The target is an HTH arsR-type domain-containing protein from Bacilli.

Target sequence: MTIKLLNIDDEKRARIFKALSEKKRIEIVRYLMERPQANSCGEIGRTLGMDKSNVTYHLKIMNDAELIHVVREGQNKKIHLVKDMFNAAVPGFLDSL

Starting minibinder sequence: SSLLSPELRELLELVAINFIDFYGITDPDNVDGYVEEVARQMKKPLPEQADFDDPAVKQEIKEIFREKIREKNAAQ

Predicted structure:
Amino acid sequence: MTIKLLNIDDEKRARIFKALSEKKRIEIVRYLMERPQANSCGEIGRTLGMDKSNVTYHLKIMNDAELIHVVREGQNKKIHLVKDMFNAAVPGFLDSL
Amino acid sequence: SSLLSPELRELLELVAINFIDFYGITDPDNVDGYVEEVARQMKKPLPEQADFDDPAVKQEIKEIFREKIREKNAAQ
Repeated sequence: MTIKLLNIDDEKRARIFKALSEKKRIEIVRYLMERPQANSCGEIGRTLGMDKSNVTYHLKIMNDAELIHVVREGQNKKIHLVKDMFNAAVPGFLDSL
Repeated sequence: SSLLSPELRELLELVAINFIDFYGITDPDNVDGYVEEVARQMKKPLPEQADFDDPAVKQEIKEIFREKIREKNAAQ
């Protein structure tokens, strides 16, 4: 059963709200929502006008909050939203974008 | 000993891997330009985490690049 996916303690909740308190990370969430296929860090940076290090910085914060999942495919990394975490921690947020 | 917190080191390892993959970097002895660019980019998001103008911080970034390039080369 998925009850553990609904048990977000205060420390994880704090990491999630920290991750969402930045406009650039909300832009990344919107980008990933609009492109459900796998997306690379480079594609995100080019589309959003962000330096590679800045994209990496923001993605690390989101990954530490478990809001994204990074899958290594050979030399490529693909970034996916963890929609279940958003729906558990901030119901309605993804629908509002 | 290290000027990089464990959290900052982990971030810089990811940054270096992304640079290596994007630019196709294979020579661990020719990375100074990439190190300078990473230092420049990191000043804006993380000014309080390290002094990225400090040559000692740049040297640590350089060693991260060299390590990750060698690891990638050994995997091929």

All structures and all judgments of binding here come from computation, not from experiment.

## Mutant 1: V15I

V15I is predicted to be helpful. In the binder's first helix, valine rests against target S53 and T56, and isoleucine keeps the same partners. Its extra carbon probably fills the space better while preserving the branched shape. Although binder D21 loses its salt bridge to target R72, this mutant becomes the parent sequence.

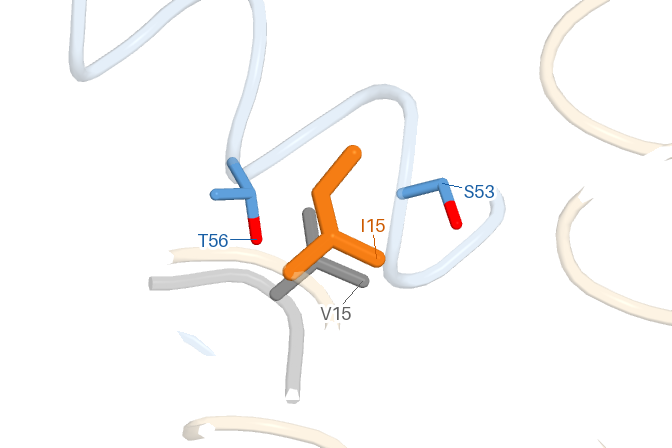
V15I beside target S53 and T56, with the old side chain in gray, the new one in orange and target residues in blue. Each close-up shows one of several predicted models, with close polar atoms joined by dashes; the description keeps to bonds found in a majority of the models.

## Mutant 2: I15M

I15M brings a large predicted loss. Isoleucine sits against target S53 and T56, whereas the methionine mutant cannot be placed reliably on the target. Both residues are hydrophobic, so the site seems to prefer a compact, branched side chain to a long, flexible one. I15 stays.

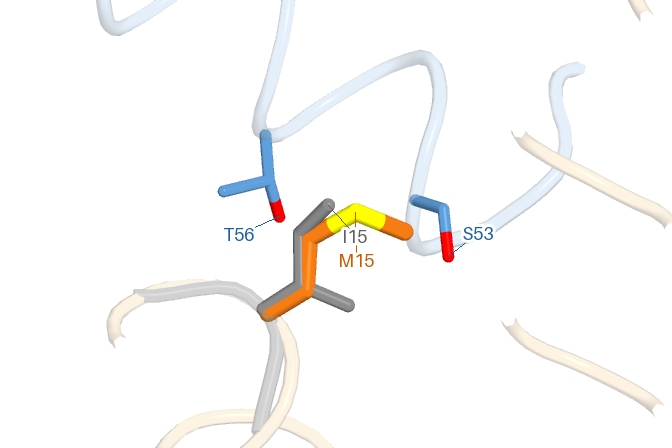
I15M laid onto the parent's pose, with target S53 and T56.

## Mutant 3: F19S/Q41H

The predicted effect of F19S/Q41H is strongly negative. In the parent sequence, F19 lies against target K52, while Q41, in the second helix, touches target D51 and hydrogen-bonds to the side chain and backbone of S53. The mutant has no dependable binding geometry. Serine may give up packing and histidine may misalign the hydrogen bonds, but their effects cannot be separated, and neither is kept.

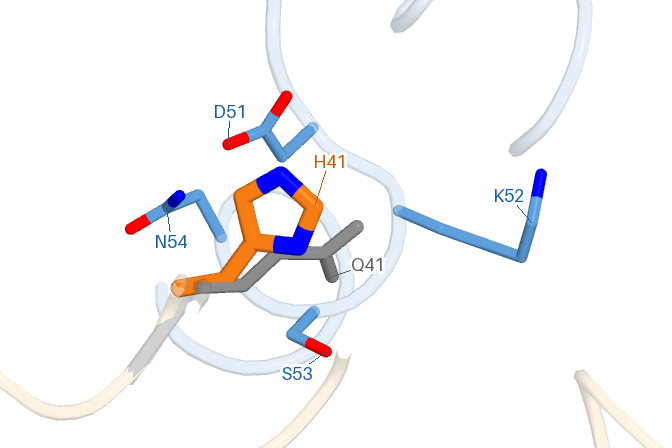
Q41H laid onto the parent's pose, with target D51, K52, S53 and N54.

## Mutant 4: Y23Q

Y23Q is predicted to diminish binding sharply. The tyrosine, in the first helix, leans on target K52, and with glutamine no convincing complex emerges. Glutamine presumably surrenders the ring's packing surface without offering the lysine an opposite charge in return. The parent sequence is unchanged.

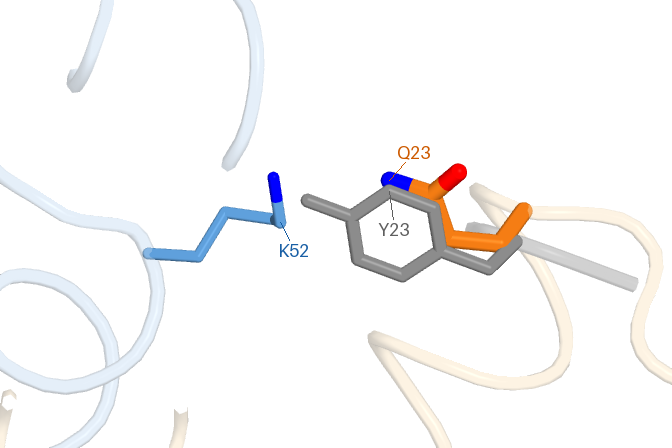
Y23Q beside target K52.

## Mutant 5: Q41T

Q41T comes out far behind in the prediction. Glutamine contacts target D51 and hydrogen-bonds to S53, but the mutant's placement is too uncertain to assign contacts. Threonine is also polar, yet it is shorter and probably cannot reach the same partners. The binder keeps Q41.

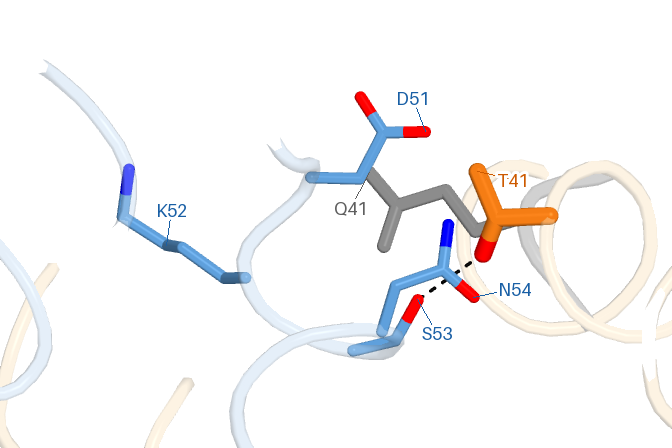
Q41T with target D51, K52, S53 and N54.

## Mutant 6: L11V

L11V is predicted to be harmful. From the first helix, leucine nestles among target T56, Y57 and K60, while valine leaves the bound arrangement unresolved. The shorter side chain may be unable to span this patch, and the substitution is dropped.

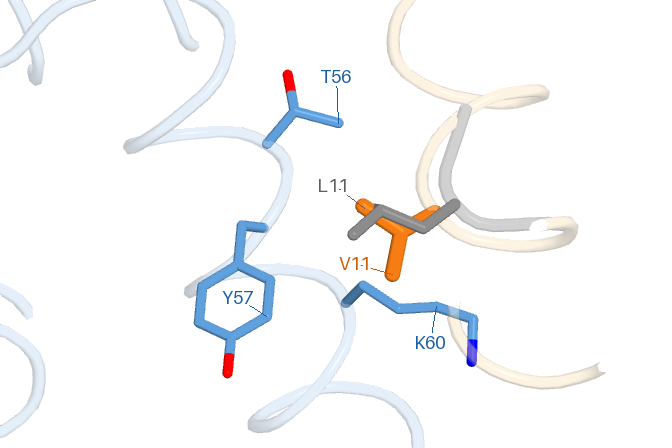
L11V with target T56, Y57 and K60.

## Mutant 7: L11M

L11M also gives a predicted loss. Methionine is long enough in principle to reach leucine's partners, target T56, Y57 and K60, but it yields no trustworthy model of the complex. Together with the valine result, this suggests that leucine's particular shape matters beyond its hydrophobicity. L11 remains.

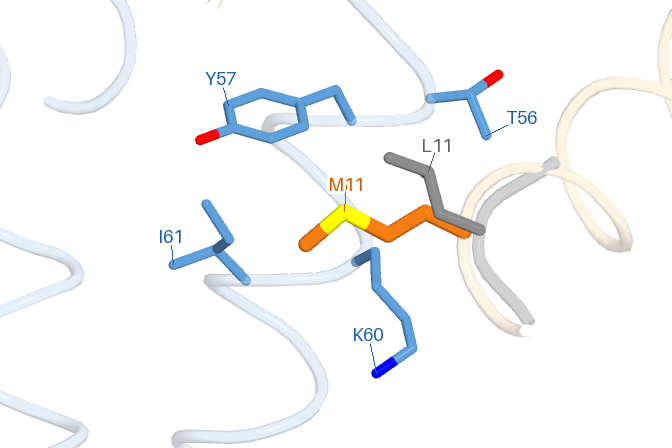
L11M with target T56, Y57, K60 and I61.

## Mutant 8: N18D/F22E

N18D/F22E is predicted to boost binding greatly. Both positions lie in the first helix. D18 preserves the asparagine's hydrogen bond to target T56 and adds salt bridges to R72 and K77. Where F22 simply rests on target K52, E22 also forms a salt bridge with it, touches S40 and hydrogen-bonds to the target backbone at C41 and G42. Binder D21 regains its salt bridge to target R72.

Carboxylates appear well suited to this region, which offers both positive side chains and backbone hydrogen-bond donors. The credit belongs to the pair, and both substitutions enter the parent sequence.

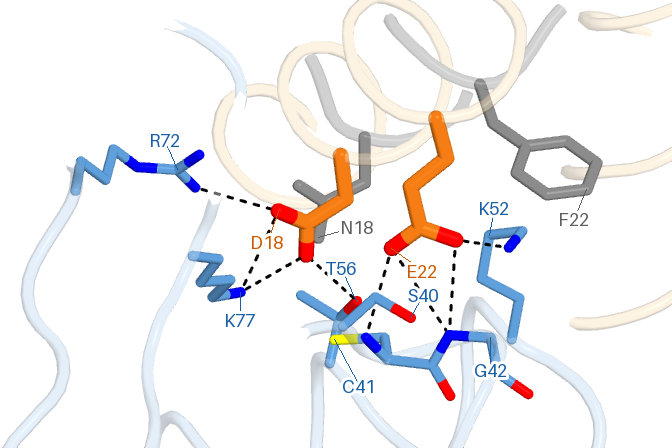
N18D/F22E with target S40, C41, G42, K52, T56, R72 and K77.

## Mutant 9: N73L

N73L is predicted to be harmless, with no real gain. Neither asparagine nor leucine makes a persistent target contact from this position in the third helix, which likely explains the indifference. The salt bridge from binder D21 to target R72 disappears at no evident cost. The parent sequence retains N73.

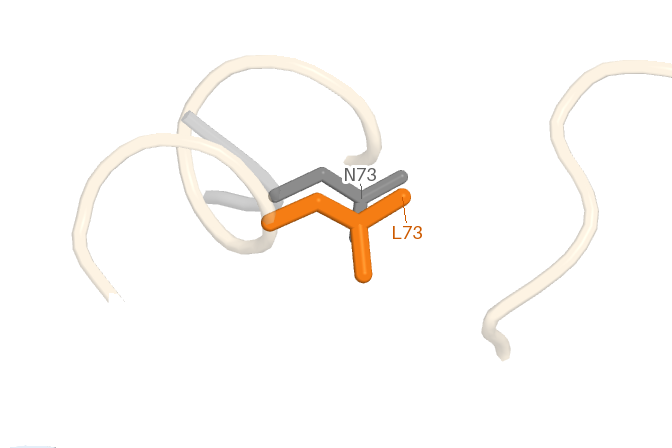
N73L, with no target residue close enough to be drawn.

## Mutant 10: D18F/F19W

D18F/F19W falls far behind the parent sequence in the prediction. F18 touches target C41, T56, V70 and K77 but lacks aspartate's hydrogen bond to T56 and salt bridges to R72 and K77. W19 lies against target K52, as F19 does. Elsewhere, binder I17 meets target K77 and binder Y23 hydrogen-bonds to target K52, while binder E10 leaves target K60.

The new contacts apparently fail to replace the charge pairing, although tryptophan's bulk may share the blame. Both substitutions are discarded.

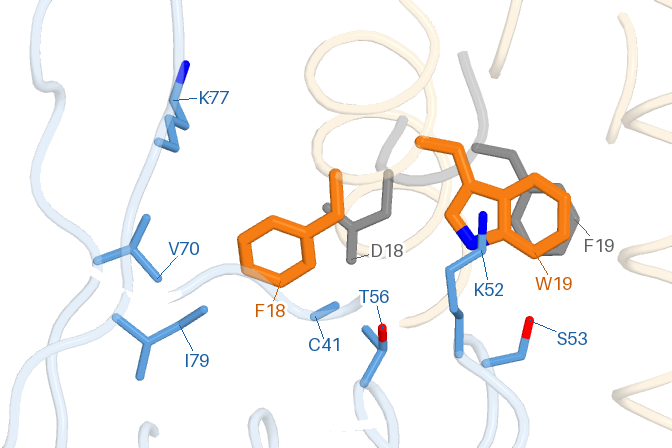
D18F/F19W with target C41, K52, S53, T56, V70, K77 and I79.

## Mutant 11: E22R

E22R has a strongly negative predicted effect. Glutamate pairs with target K52 and accepts hydrogen bonds from the backbone of C41 and G42, whereas the arginine mutant finds no reliable placement. Arginine would be expected to repel the lysine and cannot stand in as an acceptor. E22 is retained.

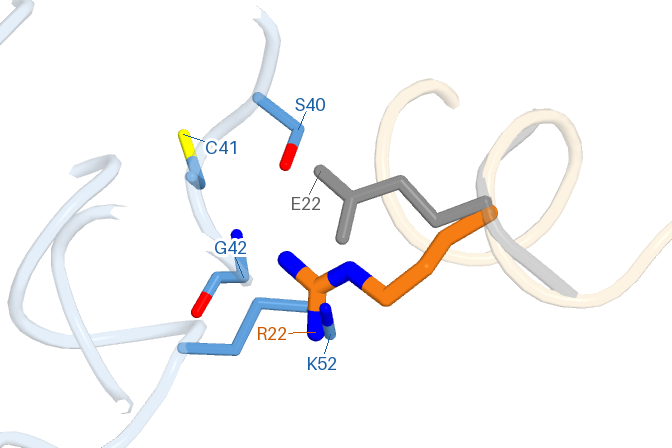
E22R laid onto the parent's pose, with target S40, C41, G42 and K52.

## Mutant 12: D18S

D18S is predicted to be very harmful. Serine touches target K52 in place of aspartate's hydrogen bond to T56 and salt bridges to R72 and K77. Binder D21 also loses its bridge to target R72, and binder E22 its hydrogen bond to target G42. This single substitution shows that position 18 matters in its own right, probably through both charge and reach. D18 stays.

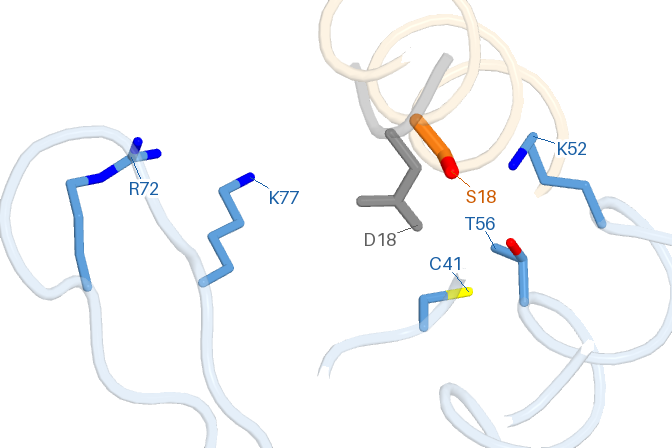
D18S with target C41, K52, T56, R72 and K77.

## Mutant 13: Y23D

Y23D produces a large predicted gain. Tyrosine's packing against target K52 gives way to a salt bridge. Neighboring binder E22 gains contact with target C41 and K77, including a salt bridge to the latter, while binder D21 loses its bridge to target R72. The contrast with neutral glutamine points to negative charge as the useful feature, though Y23Q has an earlier parent sequence. D23 is carried forward.

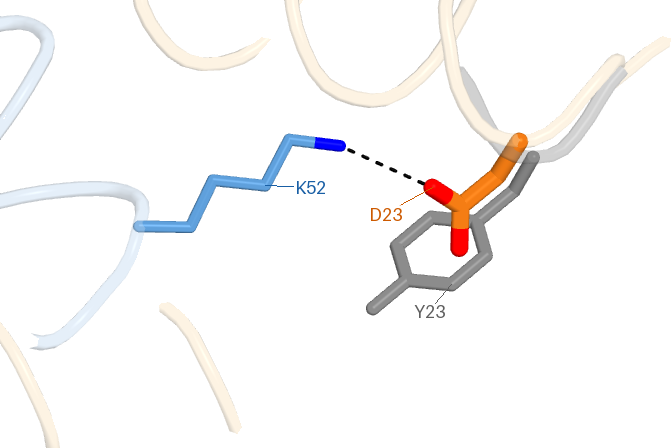
Y23D beside target K52.

## Mutant 14: P45F

The predicted effect of P45F is neutral. From this binder loop, proline and phenylalanine both lie against target N54 and Y57. Elsewhere, binder L11, E22 and M42 lose their packing against target K60, K52 and S53, respectively. The site seems to have room for the larger ring, with any benefit perhaps offset by those losses. The parent sequence keeps P45.

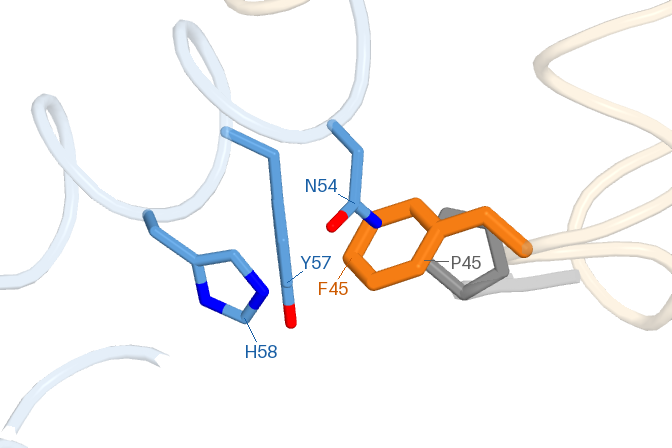
P45F with target N54, Y57 and H58.

## Mutant 15: V38H

V38H is predicted to diminish binding substantially. Both residues only graze target S53 from the second helix, so direct contacts do not explain the result. Binder E22 and M42 lose packing against target K77 and S53, respectively, while binder D21 meets target Q75. The larger, more polar histidine may disturb how the binder's helices sit together. V38 remains.

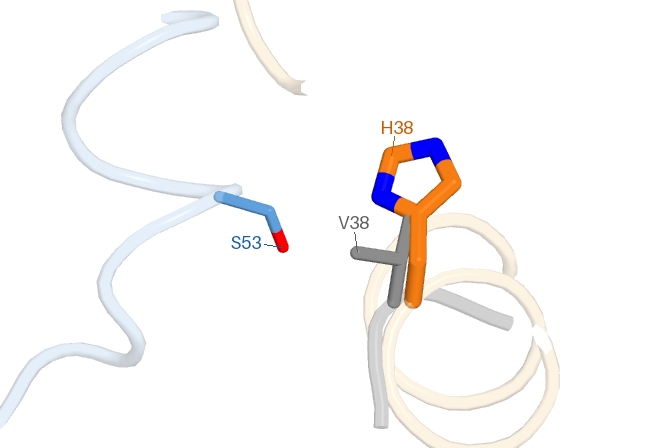
V38H beside target S53.

## Mutant 16: I17E

I17E comes out behind in the prediction. Isoleucine, in the first helix, only brushes target R72, and glutamate forms a salt bridge with it. However, binder E22 loses a hydrogen bond to target S40 and its packing against K77. Another acid beside binder D18 may compete for the arginine or shift the existing network, so a new salt bridge need not be a net benefit. I17 is kept.

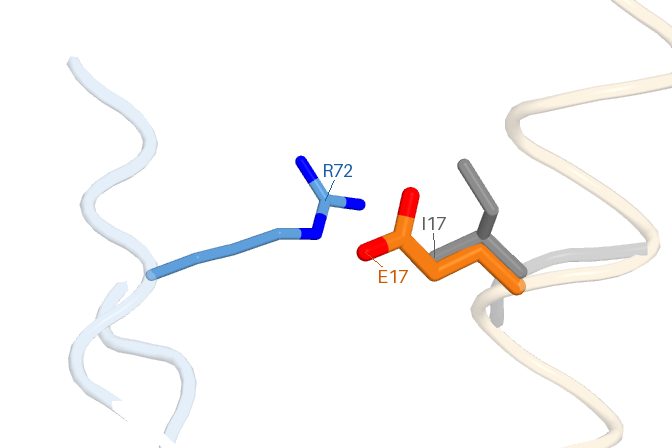
I17E beside target R72.

## Mutant 17: D23W

D23W leads to a large predicted loss. The salt bridge to target K52 vanishes, and tryptophan finds no lasting partner. Binder E22 also loses its packing against target C41 and K77 and its salt bridge to K77, while binder K72 comes to touch target Q75. The result supports the inference that charge serves this position better than bulk, and D23 stays.

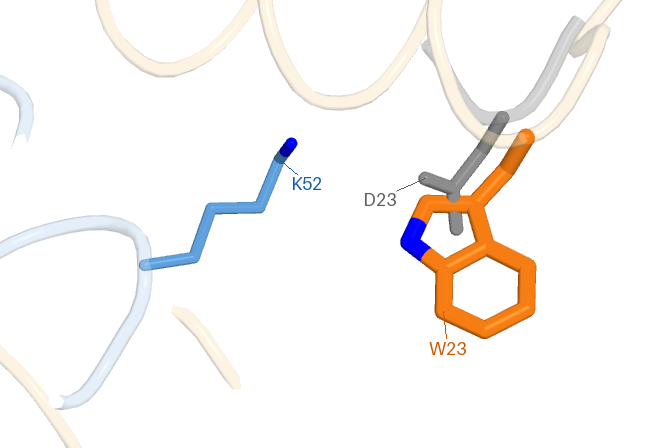
D23W beside target K52.

## Mutant 18: F19Q

F19Q is predicted to be harmful. It exchanges the ring's contact with target K52 for a hydrogen bond to S53. Meanwhile, binder E22 loses its hydrogen bond to target S40 and its packing against K52 and K77. Phenylalanine may steady the lysine's hydrocarbon stem so that the nearby acids can engage its tip. The substitution is not adopted.

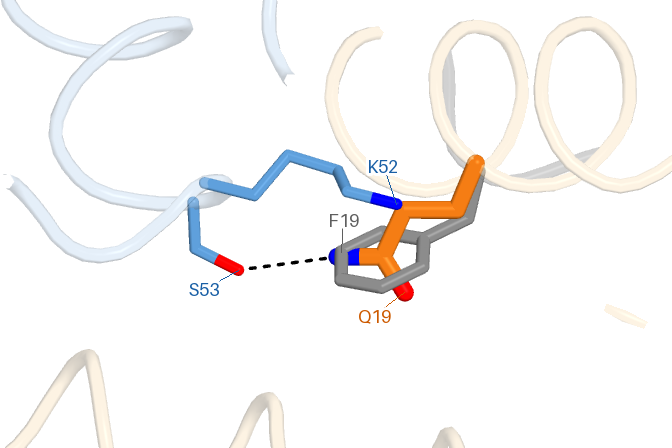
F19Q with target K52 and S53.

## Mutant 19: E10K/V38E

For E10K/V38E, the predicted effect is strongly negative. In the parent sequence, E10 in the first helix lies against target K60, and V38 skims target S53. The mutant gives no credible bound arrangement. Lysine may repel K60, and glutamate may unsettle the second helix, but neither can be singled out. Both are rejected.

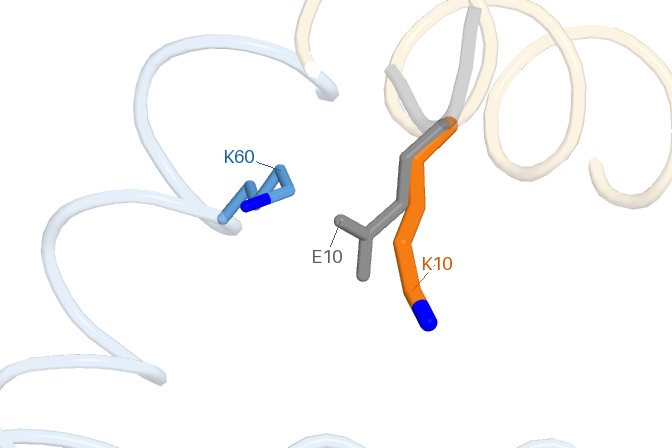
E10K laid onto the parent's pose, with target K60.

## The resulting design

The best design is V15I/N18D/F22E/Y23D, reached in mutant 13. It comes out far ahead of the starting sequence in the prediction, and its interface is modelled with confidence.

Final sequence: SSLLSPELRELLELIAIDFIDEDGITDPDNVDGYVEEVARQMKKPLPEQADFDDPAVKQEIKEIFREKIREKNAAQ

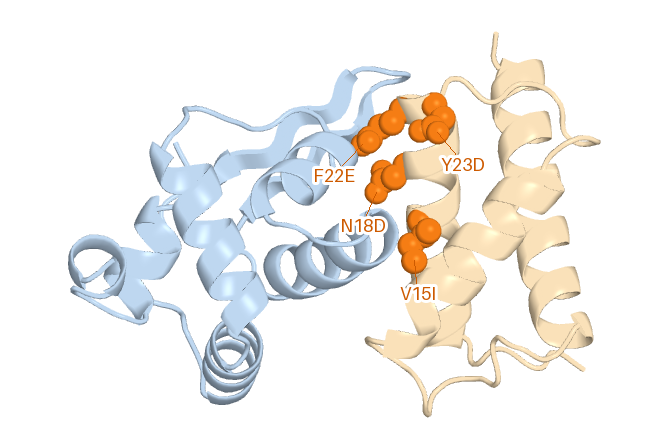
The whole final complex, with the target in pale blue, the binder in pale orange and side chains that differ from the start as orange spheres.

Above all, the predictions favor a cluster of acidic side chains on the binder's first helix. D18 links target T56, R72 and K77. E22 pairs with target K52 and K77 and hydrogen-bonds to S40 and the backbone of C41 and G42, while binder D23 also pairs with target K52.

Beside this cluster, they favor closely fitted hydrophobic residues: leucine at 11 against target T56, Y57 and K60, isoleucine at 15 against S53 and T56, and phenylalanine at 19 against K52. On the second helix, glutamine is preferred at 41, where it hydrogen-bonds to target S53. Binder E10, L14, M42, P45 and L46 complete the contact surface, and position 45 also tolerates phenylalanine.

The predictions disfavor removing or reversing the cluster's charges, placing methionine at 11 or 15, shortening the side chain at 11 or 41, and replacing V38 with histidine. They also caution against adding a polar contact at 17 or 19 at the expense of the network around binder E22.